# Fitting a nanobody to a DnaJ-like protein

A phenylalanine projects from a helix of a DnaJ-like protein from Natrialbaceae, offering its ring to a binder. Around it lie acidic side chains, a stretch of strand and several loops bearing aromatic residues. The binder here is a nanobody of 115 residues, numbered sequentially along its chain, as is the target.

Target, possibly one domain of the protein: MSDENTEVTDHIAWPNSFPRTPPAERTSYPGGFQVTRSEAFQNVLEELATWDGITDVQLKSGAEHQTRNPNKPYANASAEDPGVVAYFTKDGEQMAAACDRWDNLRDNAQDLYHFLHETRMQEQ

Starting nanobody: QVQLQESGGGLVQAGGSLRLSCAASGSISSSYTMTWYRQAPGKQREWVATMSSTGILMYASSVEGRFTLSRDNAKNTVYLQMNSLKPEDTAVYYCNLRDIYGDYWGQGTQVTVSS

The two are predicted to dock like this:
């Protein structure tokens, strides 16, 4: 049952001014997104890479992230905190965007991707 | 047909607080973003903060930690709580809503922060 050898932590460095969704209010995304968790994280990273003026991208979550690819969690890593946060520099200013509305990492990452994509389209 | 009405602006001393409201009326889709911008005289319009219909937030670094977005879905209203106000926050604040049908703007509300 308990495993004291586990060093996995689901503590996210969440932006102080961003409220957290109460755990009881988190559900899965209606109908489900049609991507894997790895694809959802990749979509966020690719969106931010496409966005002119963005640098220093760090994509964080409550799951253990890969040593060789710190912006993505291991495929099988679990987390009690399903939130996803992107930190980045835009036009020289540090910024963050985060999603914890849903009860799993995939849905939060994919929703975050759609938000960033729509926001970039508005800027164009 | 979406109309936006900002309110809550005014004169406040530095260190004070104001809460701006952006009330939306008309046919709003279930998927939208609401954004606050501000513009001081002689300056370009500056993005302040955005909230999605699912609650995703993004703040400009100049206001992070001091300003907070929230919403009341029953009233179709988004709020910008502005704390620890500084003279450089002085501007006309505009709300914007974007959905699949269009990109809508309010008329603006003046915020003046005196030292």
């Amino acid at each position: 049952m308990s495993d004291e050898n586990t060093e996995v932590t689901d503590h996210i460095a969440w932006p102080n001014s961003f409220p957290r969704t109460p755990p009881a209010e988190r559900t899965s995304y209606p109908g489900g997104f049609q991507v894997t968790r790895s694809e959802a994280f990749q979509n966020v990273l690719e969106e931010l890479a496409t966005w002119d003026g963005i640098t220093d991208v760090q994509l964080k979550s409550g799951a253990e992230h890969q040593t060789r690819n710190p912006n993505k969690p291991y495929a099988n890593a679990s987390a009690e905190d399903p939130g996803v946060v992107a930190y980045f520099t835009k036009d020289g200013e540090q910024m963050a965007a985060a999603c914890d509305r849903w009860d799993n990492l995939r849905d939060n990452a994919q929703d975050l991707y759609h938000f960033l994509h729509e926001t970039r389209m508005q800027e164009q | 047909q979406v109309q936006l009405q900002e309110s809550g602006g005014g004169l406040v001393q530095a260190g004070g607080s104001l809460r701006l409201s952006c009330a939306a009326s008309g046919s709003i889709s279930s998927s939208y973003t609401m954004t606050w911008y501000r513009q001081a005289p002689g300056k370009q319009r500056e993005w302040v903060a955005t909230m999605s219909s699912t609650g995703i937030l993004m703040y400009a670094s100049s206001v992070e930690g001091r300003f907070t977005l929230s919403r009341d879905n029953a009233k179709n209203t988004v709020y910008l709580q502005m704390n620890s106000l500084k003279p450089e926050d002085t501007a006309v604040y505009y709300c914007n809503l974007r959905d699949i049908y269009g990109d809508y703007w309010g008329q603006g509300t003046q915020v003046t922060v005196s030292s």

That ring is target Phe115, and the nanobody's CDR2 initially meets it with Thr50, Ser52, Ile56 and Met58. All structures and binding changes described here are a model's predictions, not observations. Each candidate is made from and compared with the baseline, the best design so far.

## Leu57 to Trp and Arg98 to Leu

Binder Leu57 rests against target Phe18, while Arg98, in CDR3, forms a salt bridge with target Glu118 and touches Gln122. Changing both is predicted to be very harmful. No reliable binding arrangement emerges, so added bulk and lost charge cannot be told apart as causes.

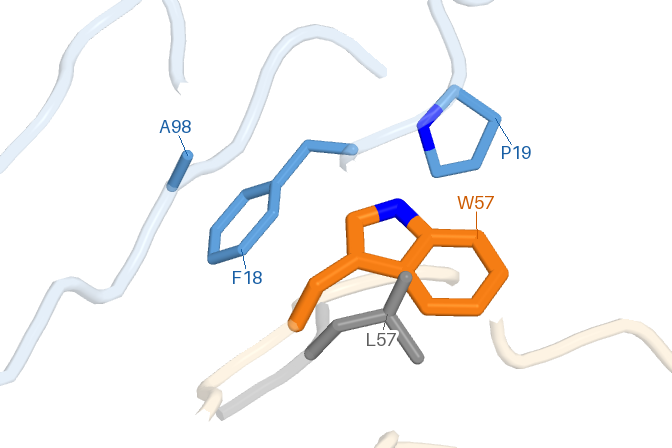
Leu57 to Trp near target Phe18, Pro19 and Ala98, with the old side chain gray, the new one orange and target residues blue. Here and below, any dashes link polar atoms that lie close in one sampled model; only those that persist from model to model count as bonds in the text.

## Ser52 to Asn and Thr54 to Tyr

Binder Ser52 touches target Phe115; Thr54 lies against target Trp102 and hydrogen-bonds to Asp111. This candidate is expected to be a much weaker binder, and the model cannot place it with confidence. Both side chains grow, possibly crowding the loop.

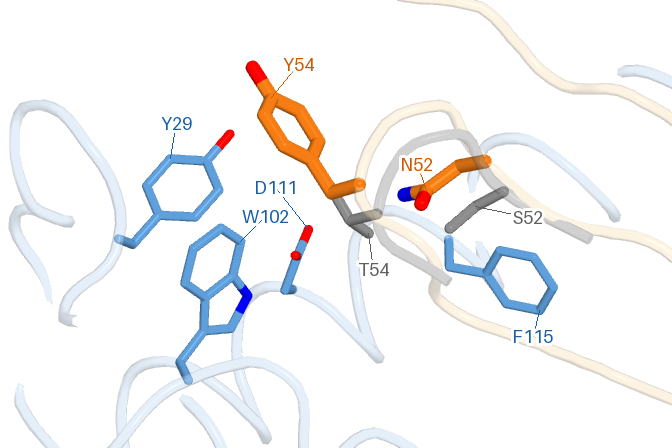
Ser52 to Asn and Thr54 to Tyr near target Tyr29, Trp102, Asp111 and Phe115.

## Tyr59 to Ile

Tyr59, at the end of CDR2, only grazes target Met95. With isoleucine there, computed binding goes up, and this becomes the baseline. Ile59 reaches target Phe18 and binder Thr33 meets target Phe115, although Arg98 loses its salt bridge. The compact hydrocarbon probably suits the Phe18 ring better than tyrosine does.

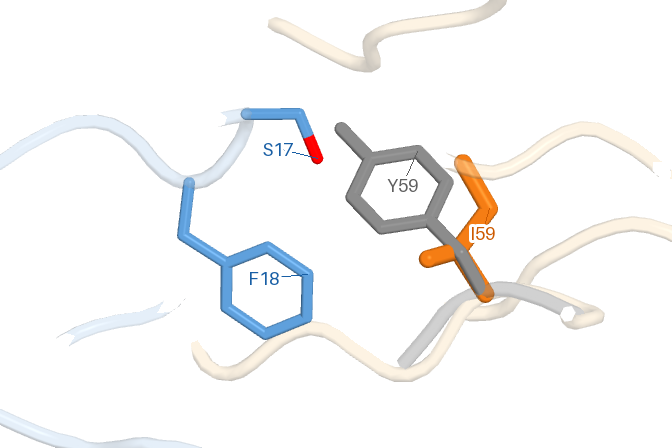
Tyr59 to Ile beside target Ser17 and Phe18.

## Thr35 to Ser and Leu57 to Met

Thr35, in CDR1, brushes target Gln122, and Leu57 contacts target Phe18. The pair is predicted to be harmful. Met57 adds target Pro19 and a backbone hydrogen bond to Ala98, but Ser35 has no steady partner and binder Met58 leaves target Phe88. These losses may outweigh the gains.

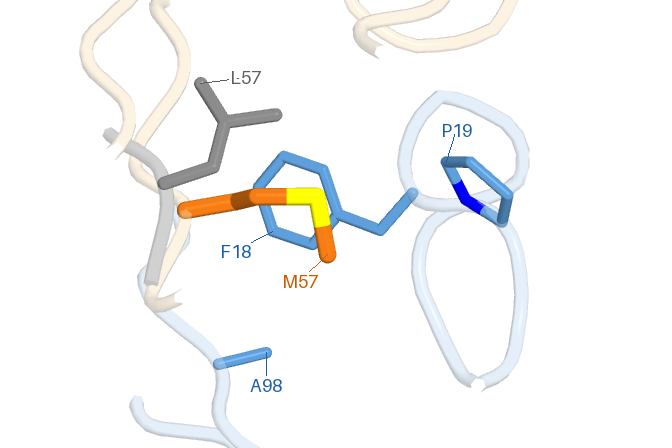
Leu57 to Met near target Phe18, Pro19 and Ala98.

## Thr54 to Lys and Ile59 to Met

Binder Thr54 hydrogen-bonds to target Asp111, and Ile59 leans on target Phe18. Computed binding goes down sharply. Met59 keeps Phe18 and adds a backbone bond to target Ala96, but Lys54 scarcely reaches target Arg101 and Asp111. Lysine may be too long to replace the hydroxyl, and Arg101 could repel it.

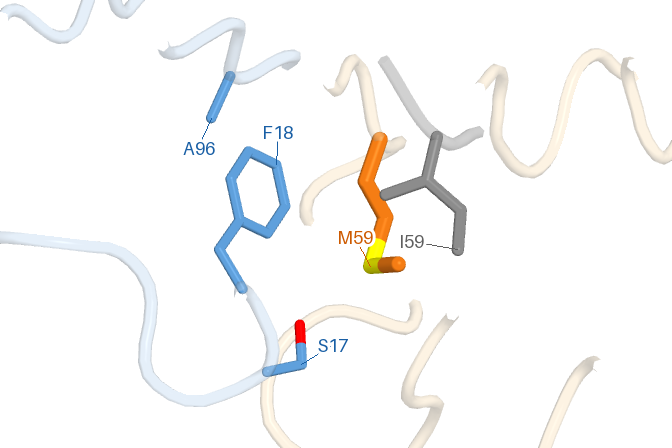
Ile59 to Met near target Ser17, Phe18 and Ala96.

## Thr54 to His

Here only binder Thr54, the partner of target Trp102 and Asp111, changes. The result is expected to be a far weaker binder. His54 keeps both partners and the hydrogen bond and adds target Tyr29, so local contacts do not explain the drop. The ring may displace the loop, since binder Met58 loses target Phe88.

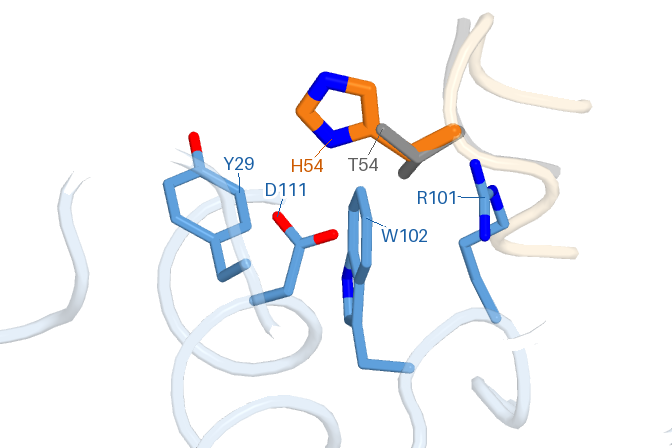
Thr54 to His among target Tyr29, Arg101, Trp102 and Asp111.

## Arg98 to Thr

In this baseline, binder Arg98 touches target Gln122 without a salt bridge. Threonine is predicted to be very harmful. It still touches Gln122, while binder Met58 again leaves target Phe88. Arginine's reach and charge near target Glu118 may matter even without a direct bond.

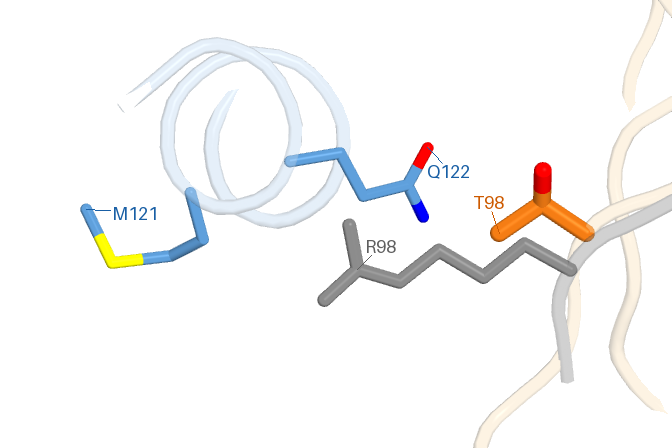
Arg98 to Thr beside target Met121 and Gln122.

## Thr50 to Trp and Ile56 to Asn

Binder Thr50 touches target Phe115, and Ile56 nestles among target Cys99, Asp111, Leu112 and Phe115. Computed binding goes down steeply. Trp50 adds target Thr119 and Asn56 hydrogen-bonds to Asp111, but the Leu112 contact disappears and binder Thr33 loses Phe115. An amide in a largely nonpolar hollow is one likely cost, tryptophan's bulk another.

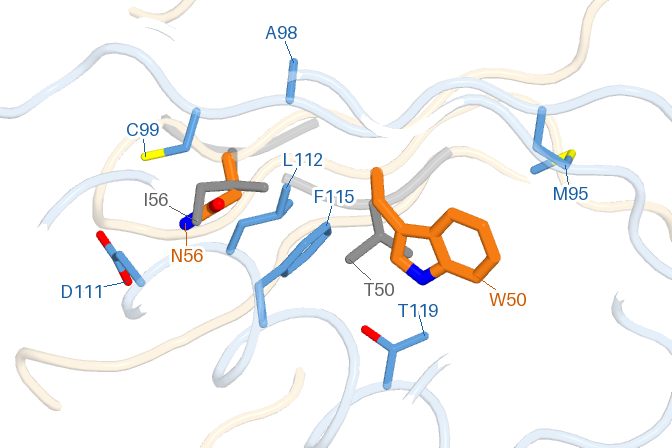
Thr50 to Trp and Ile56 to Asn near target Cys99, Asp111, Leu112, Phe115 and Thr119.

## Thr33 to His and Arg98 to Lys

Thr33, in CDR1, sits against target Phe115, and Arg98 against target Gln122. A much weaker binder is expected. His33 keeps Phe115 and hydrogen-bonds to target Glu118, and Lys98 keeps Gln122. Apart from binder Met58 losing target Phe88, the contacts offer little explanation.

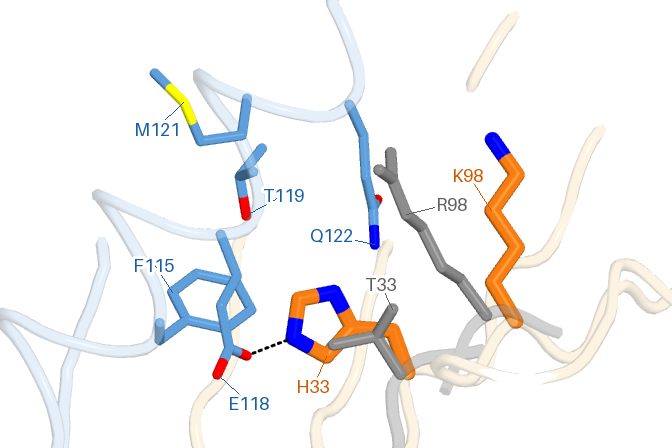
Thr33 to His and Arg98 to Lys near target Phe115, Glu118 and Gln122.

## Thr54 to Trp

The largest amino acid replaces binder Thr54 beside target Trp102 and Asp111. This is predicted to be severely harmful, leaving no dependable model of the complex. Together with the histidine result, it suggests that there is too little room for a ring.

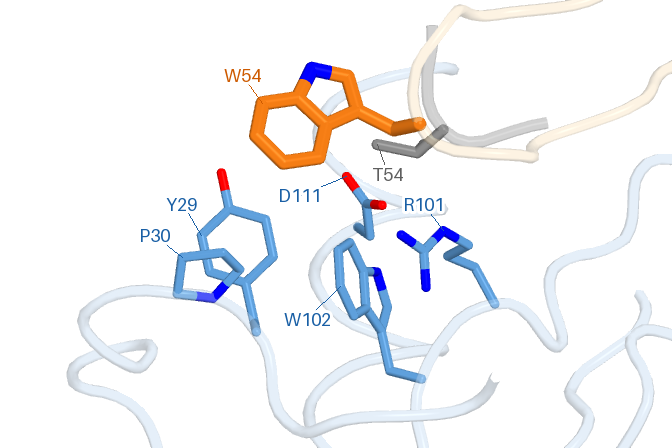
Thr54 to Trp near target Tyr29, Arg101, Trp102 and Asp111.

## Thr54 to Asn and Leu57 to Phe

Binder Thr54 engages target Trp102 and Asp111, and Leu57 engages target Phe18. Computed binding goes down. Asn54 retains the hydrogen bond but loses Trp102, while Phe57 adds target Pro19 and a backbone bond to Ala98. Binder Met58 loses target Phe88, and binder Glu46 approaches target Glu93; lost packing and repulsion may both contribute.

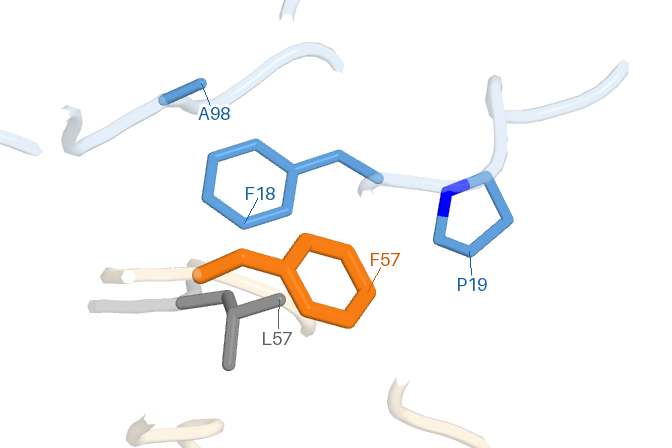
Leu57 to Phe near target Phe18, Pro19 and Ala98.

## Thr50 to Gly and Met58 to Phe

Both binder residues touch target Phe115, and Met58 also reaches target Phe88 and Ala97. The candidate is expected to be a weaker binder. Gly50 makes no lasting contact, Phe58 misses Phe88, and binder Ser52 slips off Phe115. Framework Trp47 gains target Trp51 and Thr119, apparently too little to offset the thinner cover on Phe115.

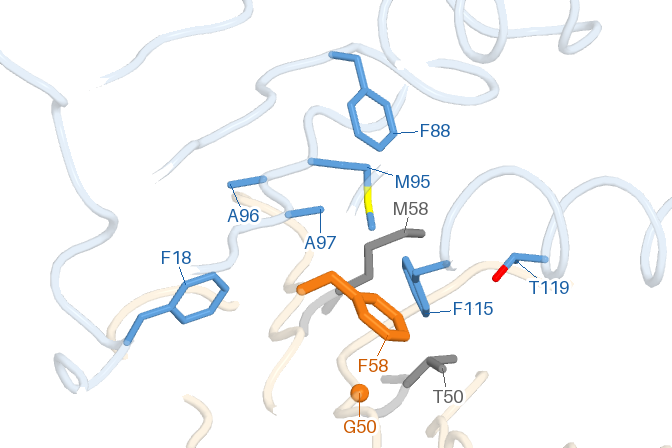
Thr50 to Gly and Met58 to Phe near target Phe88, Ala97, Phe115 and Thr119.

## Ser31 to Ile and Thr33 to Tyr

In CDR1, Ser31 has no regular partner and Thr33 touches target Phe115. The pair is predicted to be very helpful and becomes the baseline. Ile31 meets target Tyr29 and Trp102, and Tyr33 spans target Phe115 and Glu118. The nanobody shifts, so that its Thr35 hydrogen-bonds to target Gln122 and its Ile59 leaves target Phe18. Broader packing on aromatic residues probably explains the gain, though the two changes cannot be credited separately.

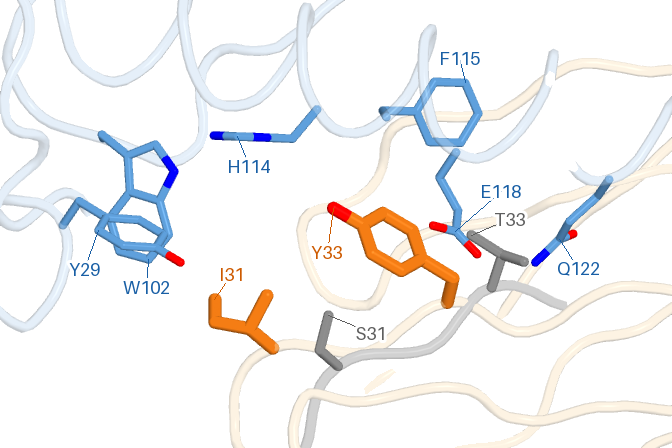
Ser31 to Ile and Thr33 to Tyr near target Tyr29, Trp102, Phe115 and Glu118.

## Thr54 to Ser and Leu57 to Met

Binder Thr54 now touches target Arg101, Trp102 and Asp111, and Leu57 still touches target Phe18. Computed binding goes up, and both changes enter the baseline. Ser54 preserves the Asp111 hydrogen bond and Met57 preserves the Phe18 contact, while framework Ser61 and Glu64 gain target Lys90 and Met95, respectively. Shedding a methyl may ease a tight fit. Met57 earlier appeared in a weaker candidate, so its own contribution remains uncertain.

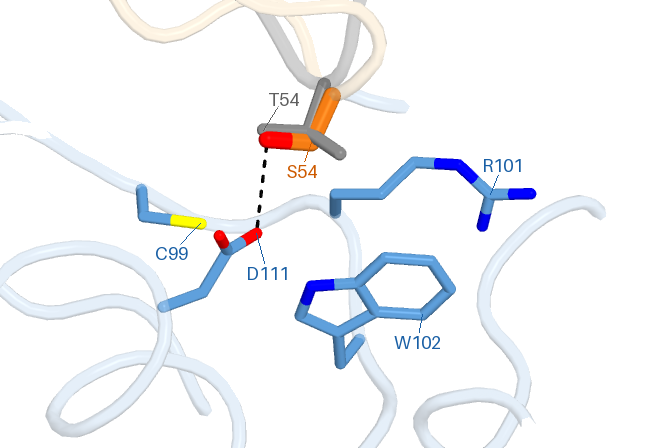
Thr54 to Ser beside target Cys99, Arg101, Trp102 and Asp111.

## Tyr33 to Glu

Binder Tyr33 covers target Phe115 and Glu118. Glutamate is expected to make a much weaker binder. Only Phe115 remains in contact, and the nanobody moves, parting its Ile31 from target Tyr29 and its Thr35 from target Gln122. Losing the ring and bringing a negative charge near Glu118 are both plausible causes.

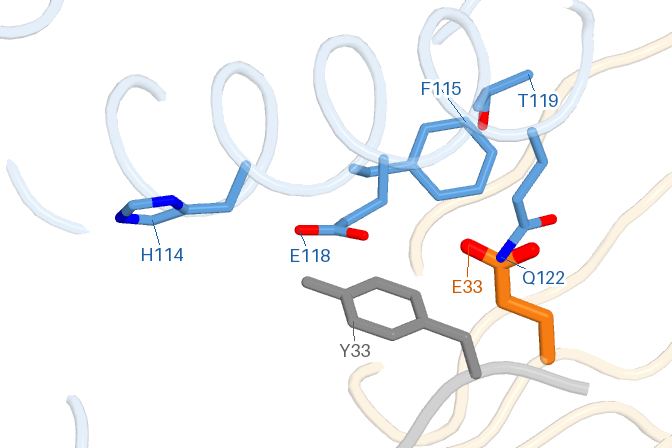
Tyr33 to Glu near target Phe115, Glu118 and Gln122.

## Tyr33 to Asn and Ser54 to Gly

These changes remove the binder's ring on target Phe115 and Glu118 and its hydroxyl on target Asp111. They are predicted to be very harmful. Asn33 touches only Phe115, Gly54 holds no steady contact, and the same CDR1 contacts vanish as the nanobody shifts. The recurrence with an uncharged residue suggests that the tyrosine ring itself steadies the arrangement.

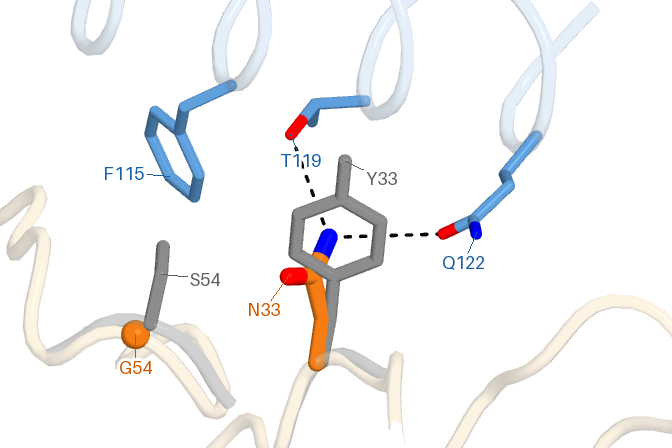
Tyr33 to Asn and Ser54 to Gly, with the old binder laid onto the new pose, near target Phe115, Thr119 and Gln122.

## Ile31 to Ser and Ile56 to Val

Binder Ile31 rests on target Tyr29, and Ile56 contacts target Ala98, Cys99, Asp111, Leu112 and Phe115. Computed binding goes down markedly. Ser31 loses its partner, Val56 no longer reaches Ala98, and binder Thr35 and Trp47 pack less against target Gln122. Either smaller side chain could loosen the fit.

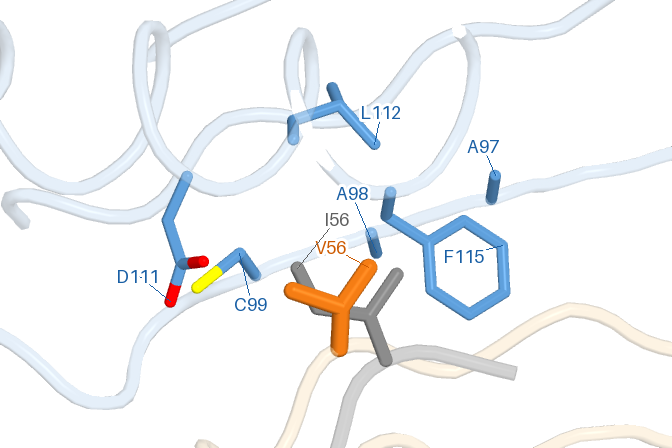
Ile56 to Val among target Ala98, Cys99, Asp111, Leu112 and Phe115.

## What this target wants

The best design carries Ser31 to Ile, Thr33 to Tyr, Thr54 to Ser, Leu57 to Met and Tyr59 to Ile. It is expected to be a much stronger binder than the start, and its interface is modelled with confidence.

Final nanobody: QVQLQESGGGLVQAGGSLRLSCAASGSISSIYYMTWYRQAPGKQREWVATMSSSGIMMIASSVEGRFTLSRDNAKNTVYLQMNSLKPEDTAVYYCNLRDIYGDYWGQGTQVTVSS

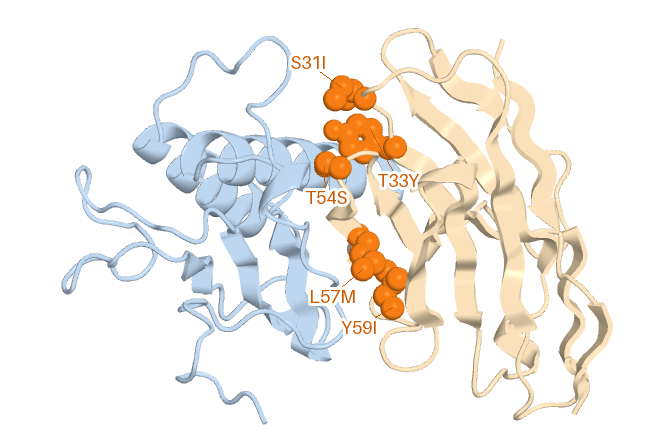
The final complex, with the target pale blue, the binder pale orange and the side chains that differ from the start as orange spheres.

The predictions favor surrounding target Phe115 with binder Tyr33, Thr50, Ser52, Ile56 and Met58. Position 33 does best with tyrosine, accompanied by a hydrophobic residue at 31 against target Tyr29. Isoleucine at 56 fills the hollow by target Leu112, and flexible methionine at 58 reaches target Phe88, a contact missing from many weaker candidates.

Polar contacts flank this core. The predictions favor a small hydroxyl at binder position 54 for target Asp111, threonine at 35 for target Gln122, and arginine at 98, whose salt bridge to target Glu118 is present in the final model. Near target Phe18, leucine or methionine serves at 57, and isoleucine is preferred to tyrosine at 59.

The predictions argue against rings at 54, an acid at 33 and replacing Arg98. Shrinking or adding polarity at 56 also looks unfavorable, though that evidence comes only from paired changes. Extra hydrogen bonds, including those to the target's strand backbone, do not by themselves signal stronger predicted binding when the central fit suffers.